Mutational Analysis of a Nanobody Against a DUF4440 Domain-Containing Protein from Pseudomonas

The target was a DUF4440 domain-containing protein from Pseudomonas, and the sequence used may have been one domain of it. The binder was a nanobody. All structures and outcomes below were computed, none was measured: each mutation was judged by how a structure prediction model rated the interface before and after it.

Target sequence: MDHLTQAMLHKDIAQLQALTADNLTYGHSSGKIQNKQEFIADIETGRSGFKTLEMQKQTIIMNGDTALVRNHFSAQAVNSGVEVPTEIENFQVWQKQKGKWLLIGRQAYKF

Starting nanobody: QVQLQESGGGLVQPGGSLRLSCAASGTTFSGNAIGWYRQAPGKERELVASIFLGTMKWYAESVEGRFTISRDNVKNTLYLQMNSLKPEDTAMYYCRDWDTDSWGQGTQVTVSS

The two are predicted to dock like this:
Amino acid sequence: MDHLTQAMLHKDIAQLQALTADNLTYGHSSGKIQNKQEFIADIETGRSGFKTLEMQKQTIIMNGDTALVRNHFSAQAVNSGVEVPTEIENFQVWQKQKGKWLLIGRQAYKF
Amino acid sequence: QVQLQESGGGLVQPGGSLRLSCAASGTTFSGNAIGWYRQAPGKERELVASIFLGTMKWYAESVEGRFTISRDNVKNTLYLQMNSLKPEDTAMYYCRDWDTDSWGQGTQVTVSS
């Protein structure tokens, strides 16, 4: 389980802050787009959460200081206490900034 | 500063197997973005396999199903298990750490009857 998935599943706020860029855009399949502070706050307060979370069929393209990740996001989400089975496609852009890899963008989508 | 040391190369017959190792040392090694390149004579260096953020693996199409990348976090060691080796796999194999923009010195793999 990668560090981002672990941090989301276990509500590790310090690790979420360490893995995300200050200019993060975090898009949901609903069309909602969050900045870094909004994304982390939803995890911290329990408006977004996970009983289970798995990244499946994961692929990655490394191109210099940029990494492009695609996977299937499979979860038993818990949103404000309500369990929601979630199966969505997931695209992430990571960038090396000052020697650290940070998530700069994520977009979920459905077919 | 990170120092990368490859080992495990050698001469092997077609269909054989080798396991490459890359030992990492130094005060800045994190291992979040690491992988293997290879360079055959007269060719450009190509990415063979990578691990990103500990578990996100990628393989070049030419090696998928035959090669397996893995990492031992306790030993700070990256591995490349190479099965069903072909003459086309003959190359100098390099360990790459994108975190520190570091390269190893390479280990030669030769697949010949």

Residues were numbered sequentially along each chain, not by an antibody scheme. The site lay mainly on target strands, where Ile60, Met62, Ala67, Val69, Trp94 and Trp101 offered an apolar, partly aromatic surface. Around it lay the N-terminal residues Met1, Asp2 and His3, and the charged Lys96.

In the starting design, Phe52 of CDR2 covered most of the apolar surface, with Leu53 beside it on Trp94. Thr55 and Met56 reached towards Met1 and Asp2. From CDR1, Ala33 touched Trp101. In CDR3, Trp98 lay against Met62 and hydrogen-bonded through its backbone to Lys96, while Asp99 hydrogen-bonded to Trp101. This was the first working design.

1. The first candidate carried A33M and T55S. Ala33 had rested on target Trp101; Thr55 had touched Met1, and its side chain had hydrogen-bonded to the backbone of Asp2. The pair was predicted to bind worse, and the working design was kept. The new contacts could not be read reliably. Methionine is much bulkier than alanine and may have crowded Trp101, but the two mutations were not separated.

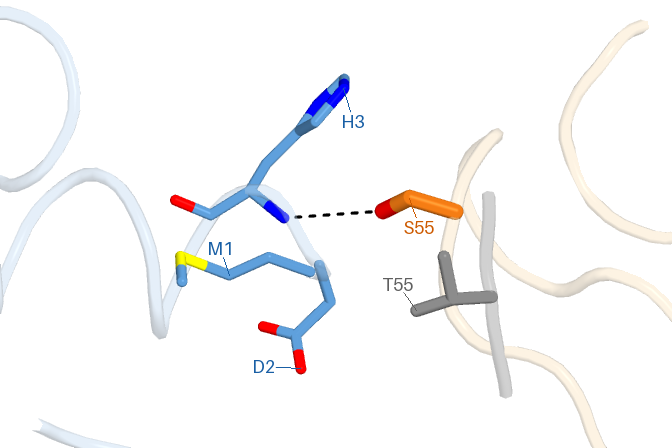
T55S on the nanobody (old side chain gray, new one orange), with target residues Met1, Asp2 and His3 in blue. Here and below, any dashes link polar atoms that lie close in one sampled model; the discussion ignores those that don't recur across predictions.

2. The second candidate carried F52L alone. Phe52 had touched Ile60, Met62, Ala67, Val69, Trp94 and Trp101 of the target, the widest set of contacts in the interface. The mutation was predicted to diminish binding and was not carried forward. No dependable pose showed where Leu52 went. Leucine is apolar but smaller and not aromatic, so it probably covered this surface less well.

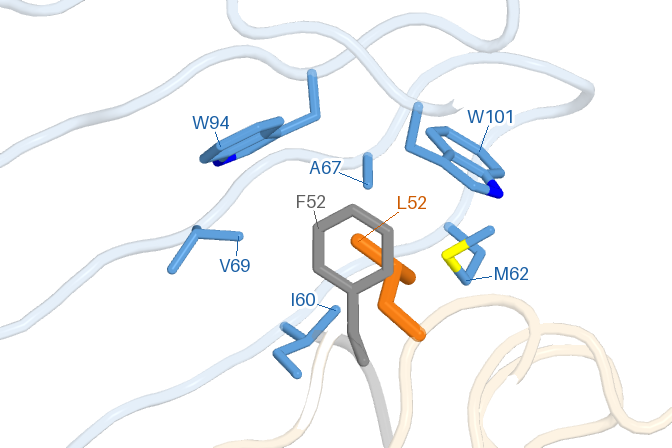
F52L with target residues Ile60, Met62, Ala67, Val69, Trp94 and Trp101.

3. Two CDR3 mutations, W98Y and D99V, were combined next. Trp98 had covered Met62 and formed a backbone hydrogen bond to Lys96, and Asp99 had hydrogen-bonded to Trp101. This candidate underperformed the working design in silico, which therefore stood. Its contacts were too uncertain to describe. Valine cannot form a side-chain hydrogen bond, so the link to Trp101 was presumably lost, though W98Y may have contributed as well.

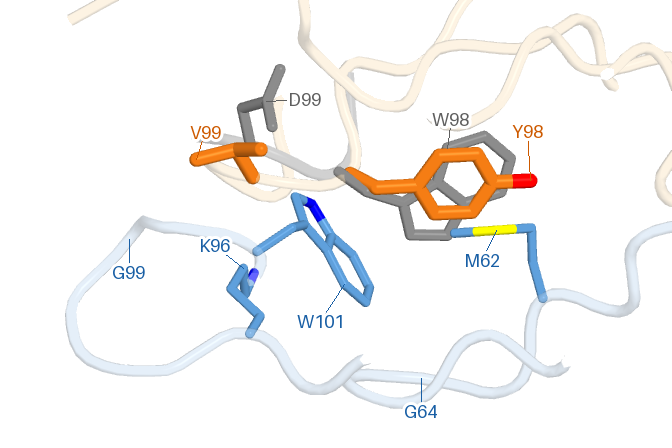
W98Y and D99V laid onto the earlier design's pose, with target residues Met62, Gly64, Lys96, Gly99 and Trp101.

4. The fourth candidate carried L53K. Leu53 had lain against target Trp94. Predicted affinity fell, and leucine was retained. The model did not place Lys53 with confidence. A likely reason is that a charged side chain suited the neighbourhood of the Trp94 ring less well than an apolar one, even with acidic Asp2 not far away.

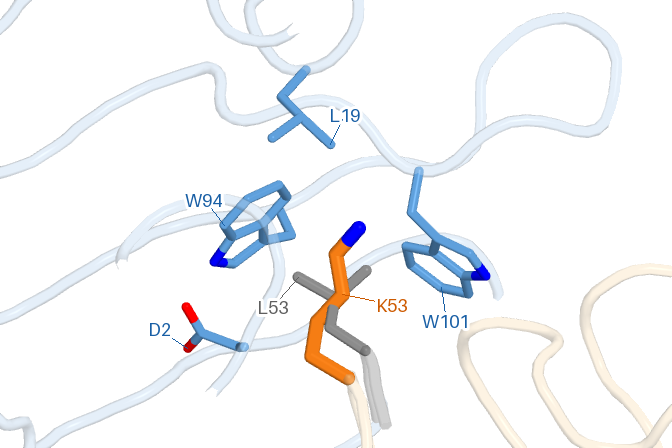
L53K with target residues Asp2, Leu19, Trp94 and Trp101.

5. L53D was then tested together with D101S. Leu53 had its contact with Trp94, whereas Asp101 of CDR3 had only a marginal contact with Lys96. By the model, the candidate was less likely to bind than the working design, which did not change. Neither new side chain was positioned reliably. Asp53 may have been repelled by the like charge of target Asp2, but the share of D101S in the result is unknown.

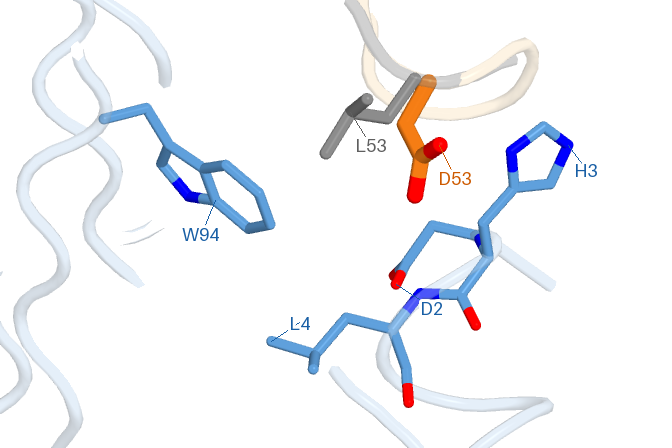
L53D laid onto the earlier design's pose, with target residues Asp2, His3, Leu4 and Trp94.

6. The sixth candidate carried T55R, replacing the residue that had touched Met1 and hydrogen-bonded to the backbone of Asp2. It was predicted to bind worse, so Thr55 remained. The contacts of Arg55 were not resolved. Its positive charge might have been expected to suit Asp2; the much greater size of arginine is the likelier difficulty.

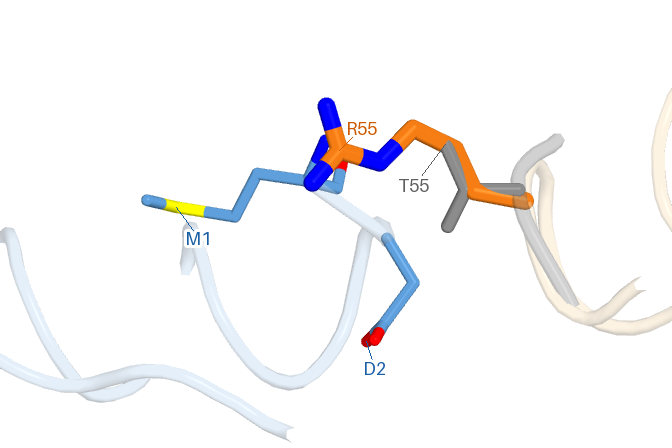
T55R laid onto the earlier design's pose, with target residues Met1 and Asp2.

7. N32F in CDR1 was paired with D101N in CDR3. Asn32 had only grazed target His3, and Asp101 had only grazed Lys96. The pair was predicted to diminish binding, and neither mutation was kept. The predicted pose was too unsure to show what Phe32 or Asn101 touched. Asparagine lacks the negative charge that could attract Lys96, which may have mattered, but nothing here separates the two changes.

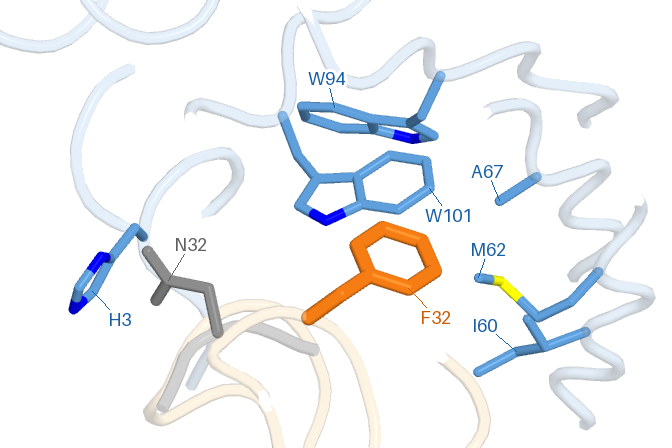
N32F with target residues His3, Ile60, Met62, Ala67, Trp94 and Trp101.

8. The eighth candidate joined F52I to W98R. Phe52 had spanned the apolar surface from Ile60 to Trp101, and Trp98 had covered Met62 while its backbone bonded to Lys96. In silico, this candidate too was outperformed by the working design, which was retained. No trustworthy contacts emerged. Both mutations removed an aromatic ring, and W98R also brought a positive charge close to Lys96, so either could have been harmful.

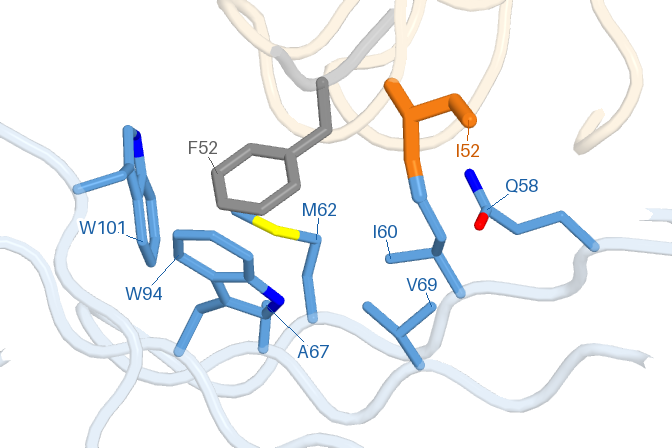
F52I with target residues Gln58, Ile60, Met62, Ala67, Val69, Trp94 and Trp101.

9. T55N and M56W changed neighbouring CDR2 positions. Thr55 had touched Met1 and bonded to the backbone of Asp2; Met56 had touched Asp2, Gln58 and Val69. The pair was predicted to boost binding, and both mutations entered the working design. Asn55 now touched Met1 and Asp2. Trp56 hydrogen-bonded to Asp2 and also reached Met55 and Gln92. The larger aromatic side chain probably accounts for the added contacts, although the gain belongs to the pair.

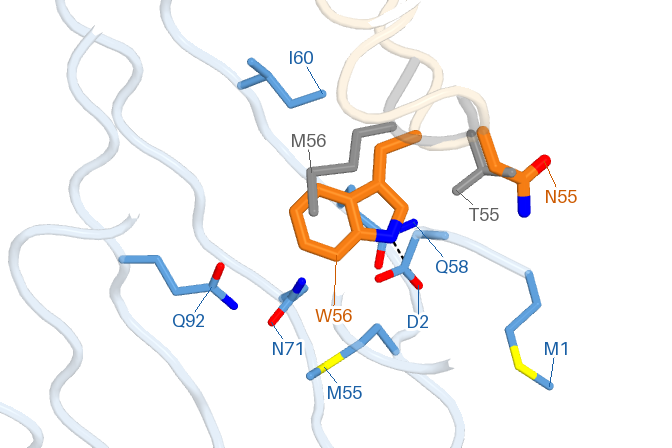
M56W and T55N with target residues Met1, Asp2, Met55, Gln58, Ile60, Asn71 and Gln92.

10. The next candidate carried N32F again, now with S50G. Asn32 had made only slight contact with His3 and Trp101, and Ser50 had no steady contact with the target. Predicted affinity rose by a large margin, and both mutations were carried forward. Phe32 lay against His3, while Gly50 still touched nothing steadily. Elsewhere, the unchanged Trp58 gained a side-chain hydrogen bond to the backbone of Ile60 and a contact with Met62, giving up one with Thr59. An aromatic ring probably suited His3 better than asparagine did, but the role of S50G was not isolated.

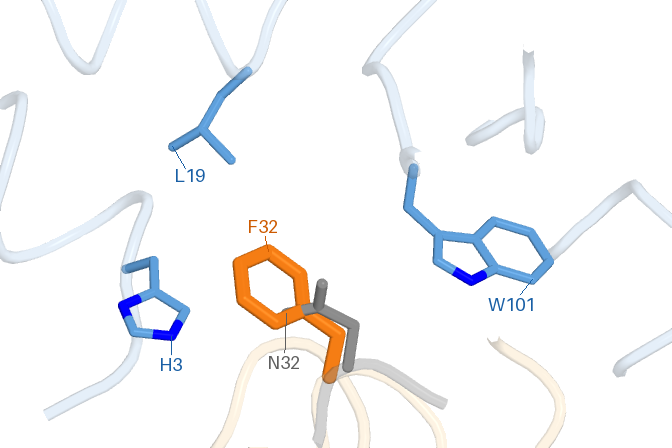
N32F with target residues His3, Leu19 and Trp101.

11. L53K returned alongside W56T. Leu53 lay on Trp94 and shared a backbone-to-backbone hydrogen bond with His3; Trp56 bonded to Asp2 and touched Met55, Gln58, Val69, Gln92 and Trp94. The candidate was far less likely to bind, by the model, and the working design stood. Its new contacts remained unclear. Threonine is too small to replace the broad surface of tryptophan, which may explain part of the loss; L53K had already been unfavourable alone.

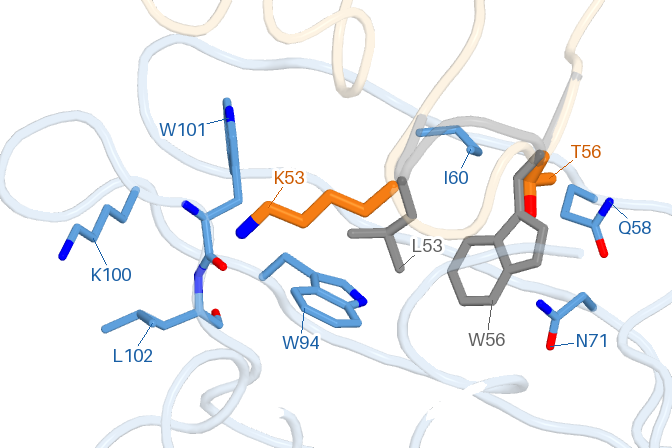
W56T and L53K laid onto the earlier design's pose, with target residues Gln58, Ile60, Asn71, Trp94, Lys100, Trp101 and Leu102.

12. F52I and W56F were combined. Phe52 still covered the apolar surface, and Trp56 still held Asp2 and its neighbours. Predicted binding was much worse, and both original residues were kept. The pose gave no secure contacts for either replacement. Phenylalanine is aromatic but cannot form the side-chain hydrogen bond that Trp56 made to Asp2, while isoleucine lacks a ring; the damage could have come from either.

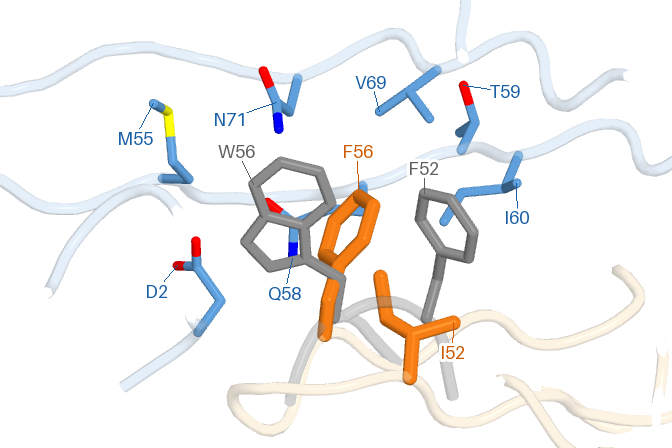
W56F and F52I laid onto the earlier design's pose, with target residues Asp2, Met55, Gln58, Thr59, Ile60, Val69 and Asn71.

13. This candidate carried L53N alone. Leu53 had its contact with Trp94 and its backbone-to-backbone hydrogen bond with His3. The mutation outperformed the working design in silico and was carried forward. Asn53 kept both interactions and added a hydrogen bond to Asp2. Nearby, Phe32 now touched Trp94, and the side chain of Asn55 bonded to the backbone of Asp2. Asparagine is polar yet uncharged, which probably let it bond to Asp2 without the charge that lysine or aspartate brought.

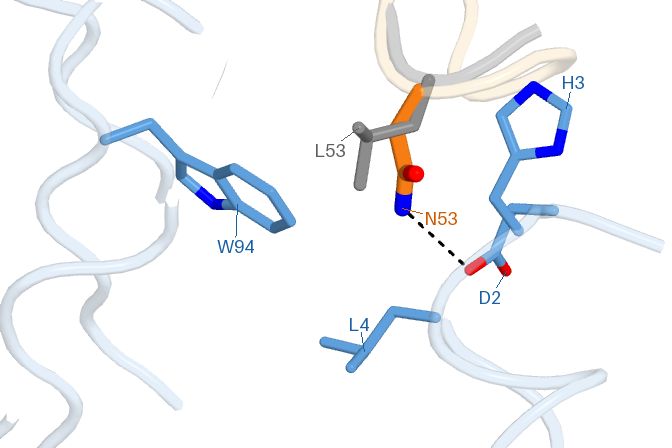
L53N with target residues Asp2, His3, Leu4 and Trp94.

14. A33S was joined to D99L. Ala33 rested on Trp101, and Asp99 hydrogen-bonded to the same target residue. Predicted affinity fell sharply, so neither mutation was adopted. Where the new side chains settled could not be established. Leucine cannot hydrogen-bond through its side chain, so the bond to Trp101 was probably lost; the effect of A33S remains unresolved.

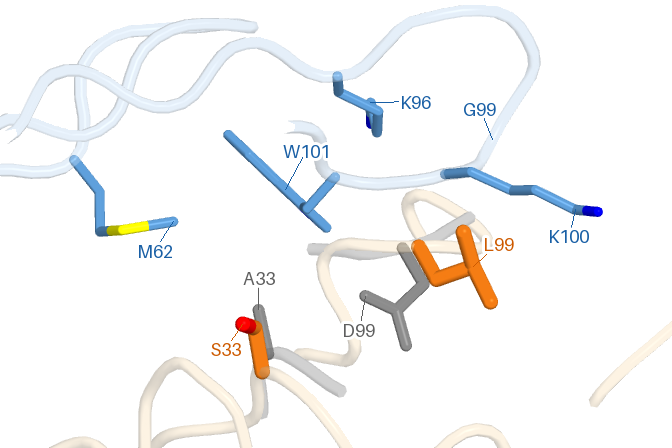
A33S and D99L laid onto the earlier design's pose, with target residues Met62, Lys96, Gly99, Lys100 and Trp101.

15. F52T and W58H altered two aromatic residues of CDR2. Phe52 spanned the apolar surface, and Trp58 touched Ile60 and Met62 while its side chain bonded to the backbone of Ile60. The pair was predicted to diminish binding severely, and the working design was unchanged. No new contacts could be assigned. Threonine is small and partly polar, a probable mismatch for that surface, though W58H may also have been costly.

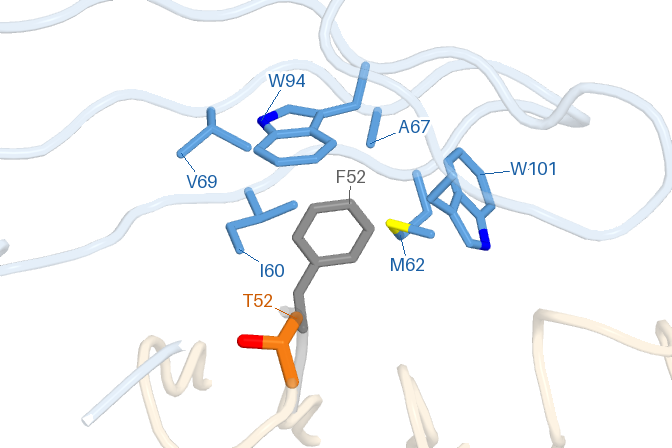
F52T laid onto the earlier design's pose, with target residues Ile60, Met62, Ala67, Val69, Trp94 and Trp101.

16. F32Y was combined with D99W. Phe32 touched His3, Leu19, Trp94 and Trp101, and Asp99 kept its hydrogen bond to Trp101. The model rated this candidate far less likely to bind, and both mutations were dropped. The arrangement of the new side chains was not dependable. Tryptophan is far larger than aspartate and may not have fitted, but the pair alone could not show which change was responsible.

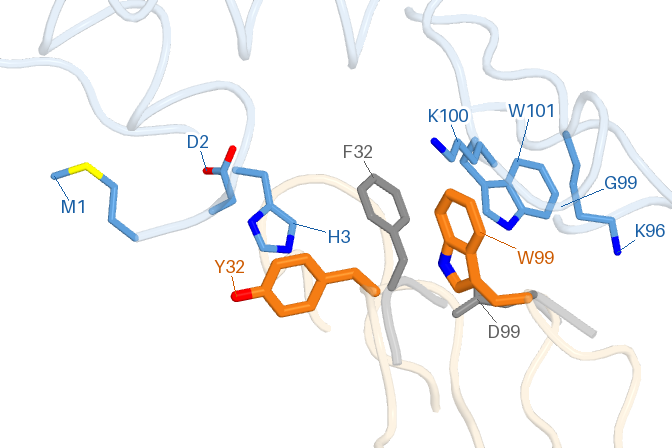
D99W and F32Y laid onto the earlier design's pose, with target residues Met1, Asp2, His3, Lys96, Gly99, Lys100 and Trp101.

17. D99W was then tested alone, against the same hydrogen bond between Asp99 and Trp101. It was again predicted to bind far worse, and Asp99 stayed. The contacts of Trp99 were not defined. The mutation was therefore harmful by itself in the model, plausibly because a large neutral side chain replaced a small acidic one. The effect of F32Y remained open.

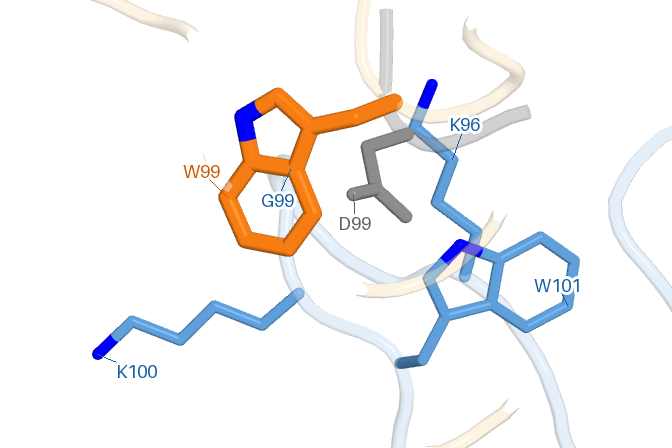
D99W with target residues Lys96, Gly99, Lys100 and Trp101.

The best design overall was the one reached with L53N. It combined N32F, S50G, L53N, T55N and M56W, and its predicted affinity was far above that of the starting nanobody.

Final nanobody: QVQLQESGGGLVQPGGSLRLSCAASGTTFSGFAIGWYRQAPGKERELVAGIFNGNWKWYAESVEGRFTISRDNVKNTLYLQMNSLKPEDTAMYYCRDWDTDSWGQGTQVTVSS

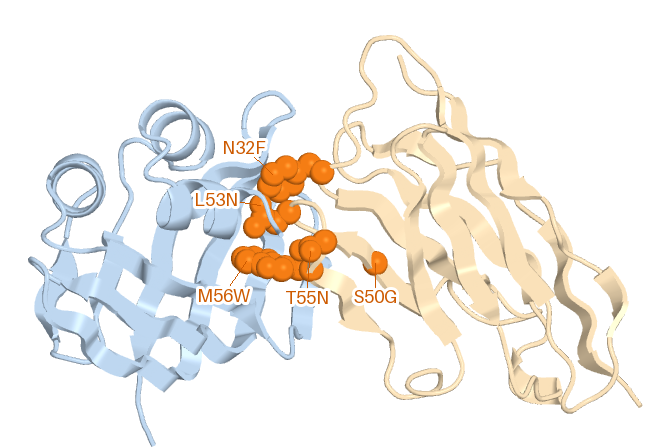
The whole final complex, with the target in pale blue, the nanobody in pale orange and the side chains that differ from the start as orange spheres.

Taken together, the predictions favored a binder that laid aromatic side chains over the apolar strands of this target and placed neutral polar groups near Asp2. Position 52 was the clearest case: phenylalanine was preferred, and leucine failed alone, while isoleucine and threonine failed in combinations. At position 56, tryptophan was favored for its breadth and its hydrogen bond to Asp2, with the caution that it arrived with T55N and that its replacements were never tested singly. Phenylalanine at position 32 was part of one losing pair and one strongly winning pair, so its benefit is likely but not isolated.

Position 53 favored asparagine, which could bond to Asp2; the charged alternatives, lysine and aspartate, were best avoided. Position 55 appeared to want a modest polar side chain, and arginine was unfavourable there. Asp99 was worth keeping for its hydrogen bond to Trp101, since tryptophan was strongly unfavourable alone and valine and leucine lost in pairs. The evidence was weaker for Ala33, Trp58, Trp98 and Asp101, whose replacements were tested only in combination. Their contacts nevertheless supported keeping them: a small residue against Trp101, aromatic rings near Met62, and an acid that formed a salt bridge with Lys96 in the final model, despite lying close to the like-charged Asp65.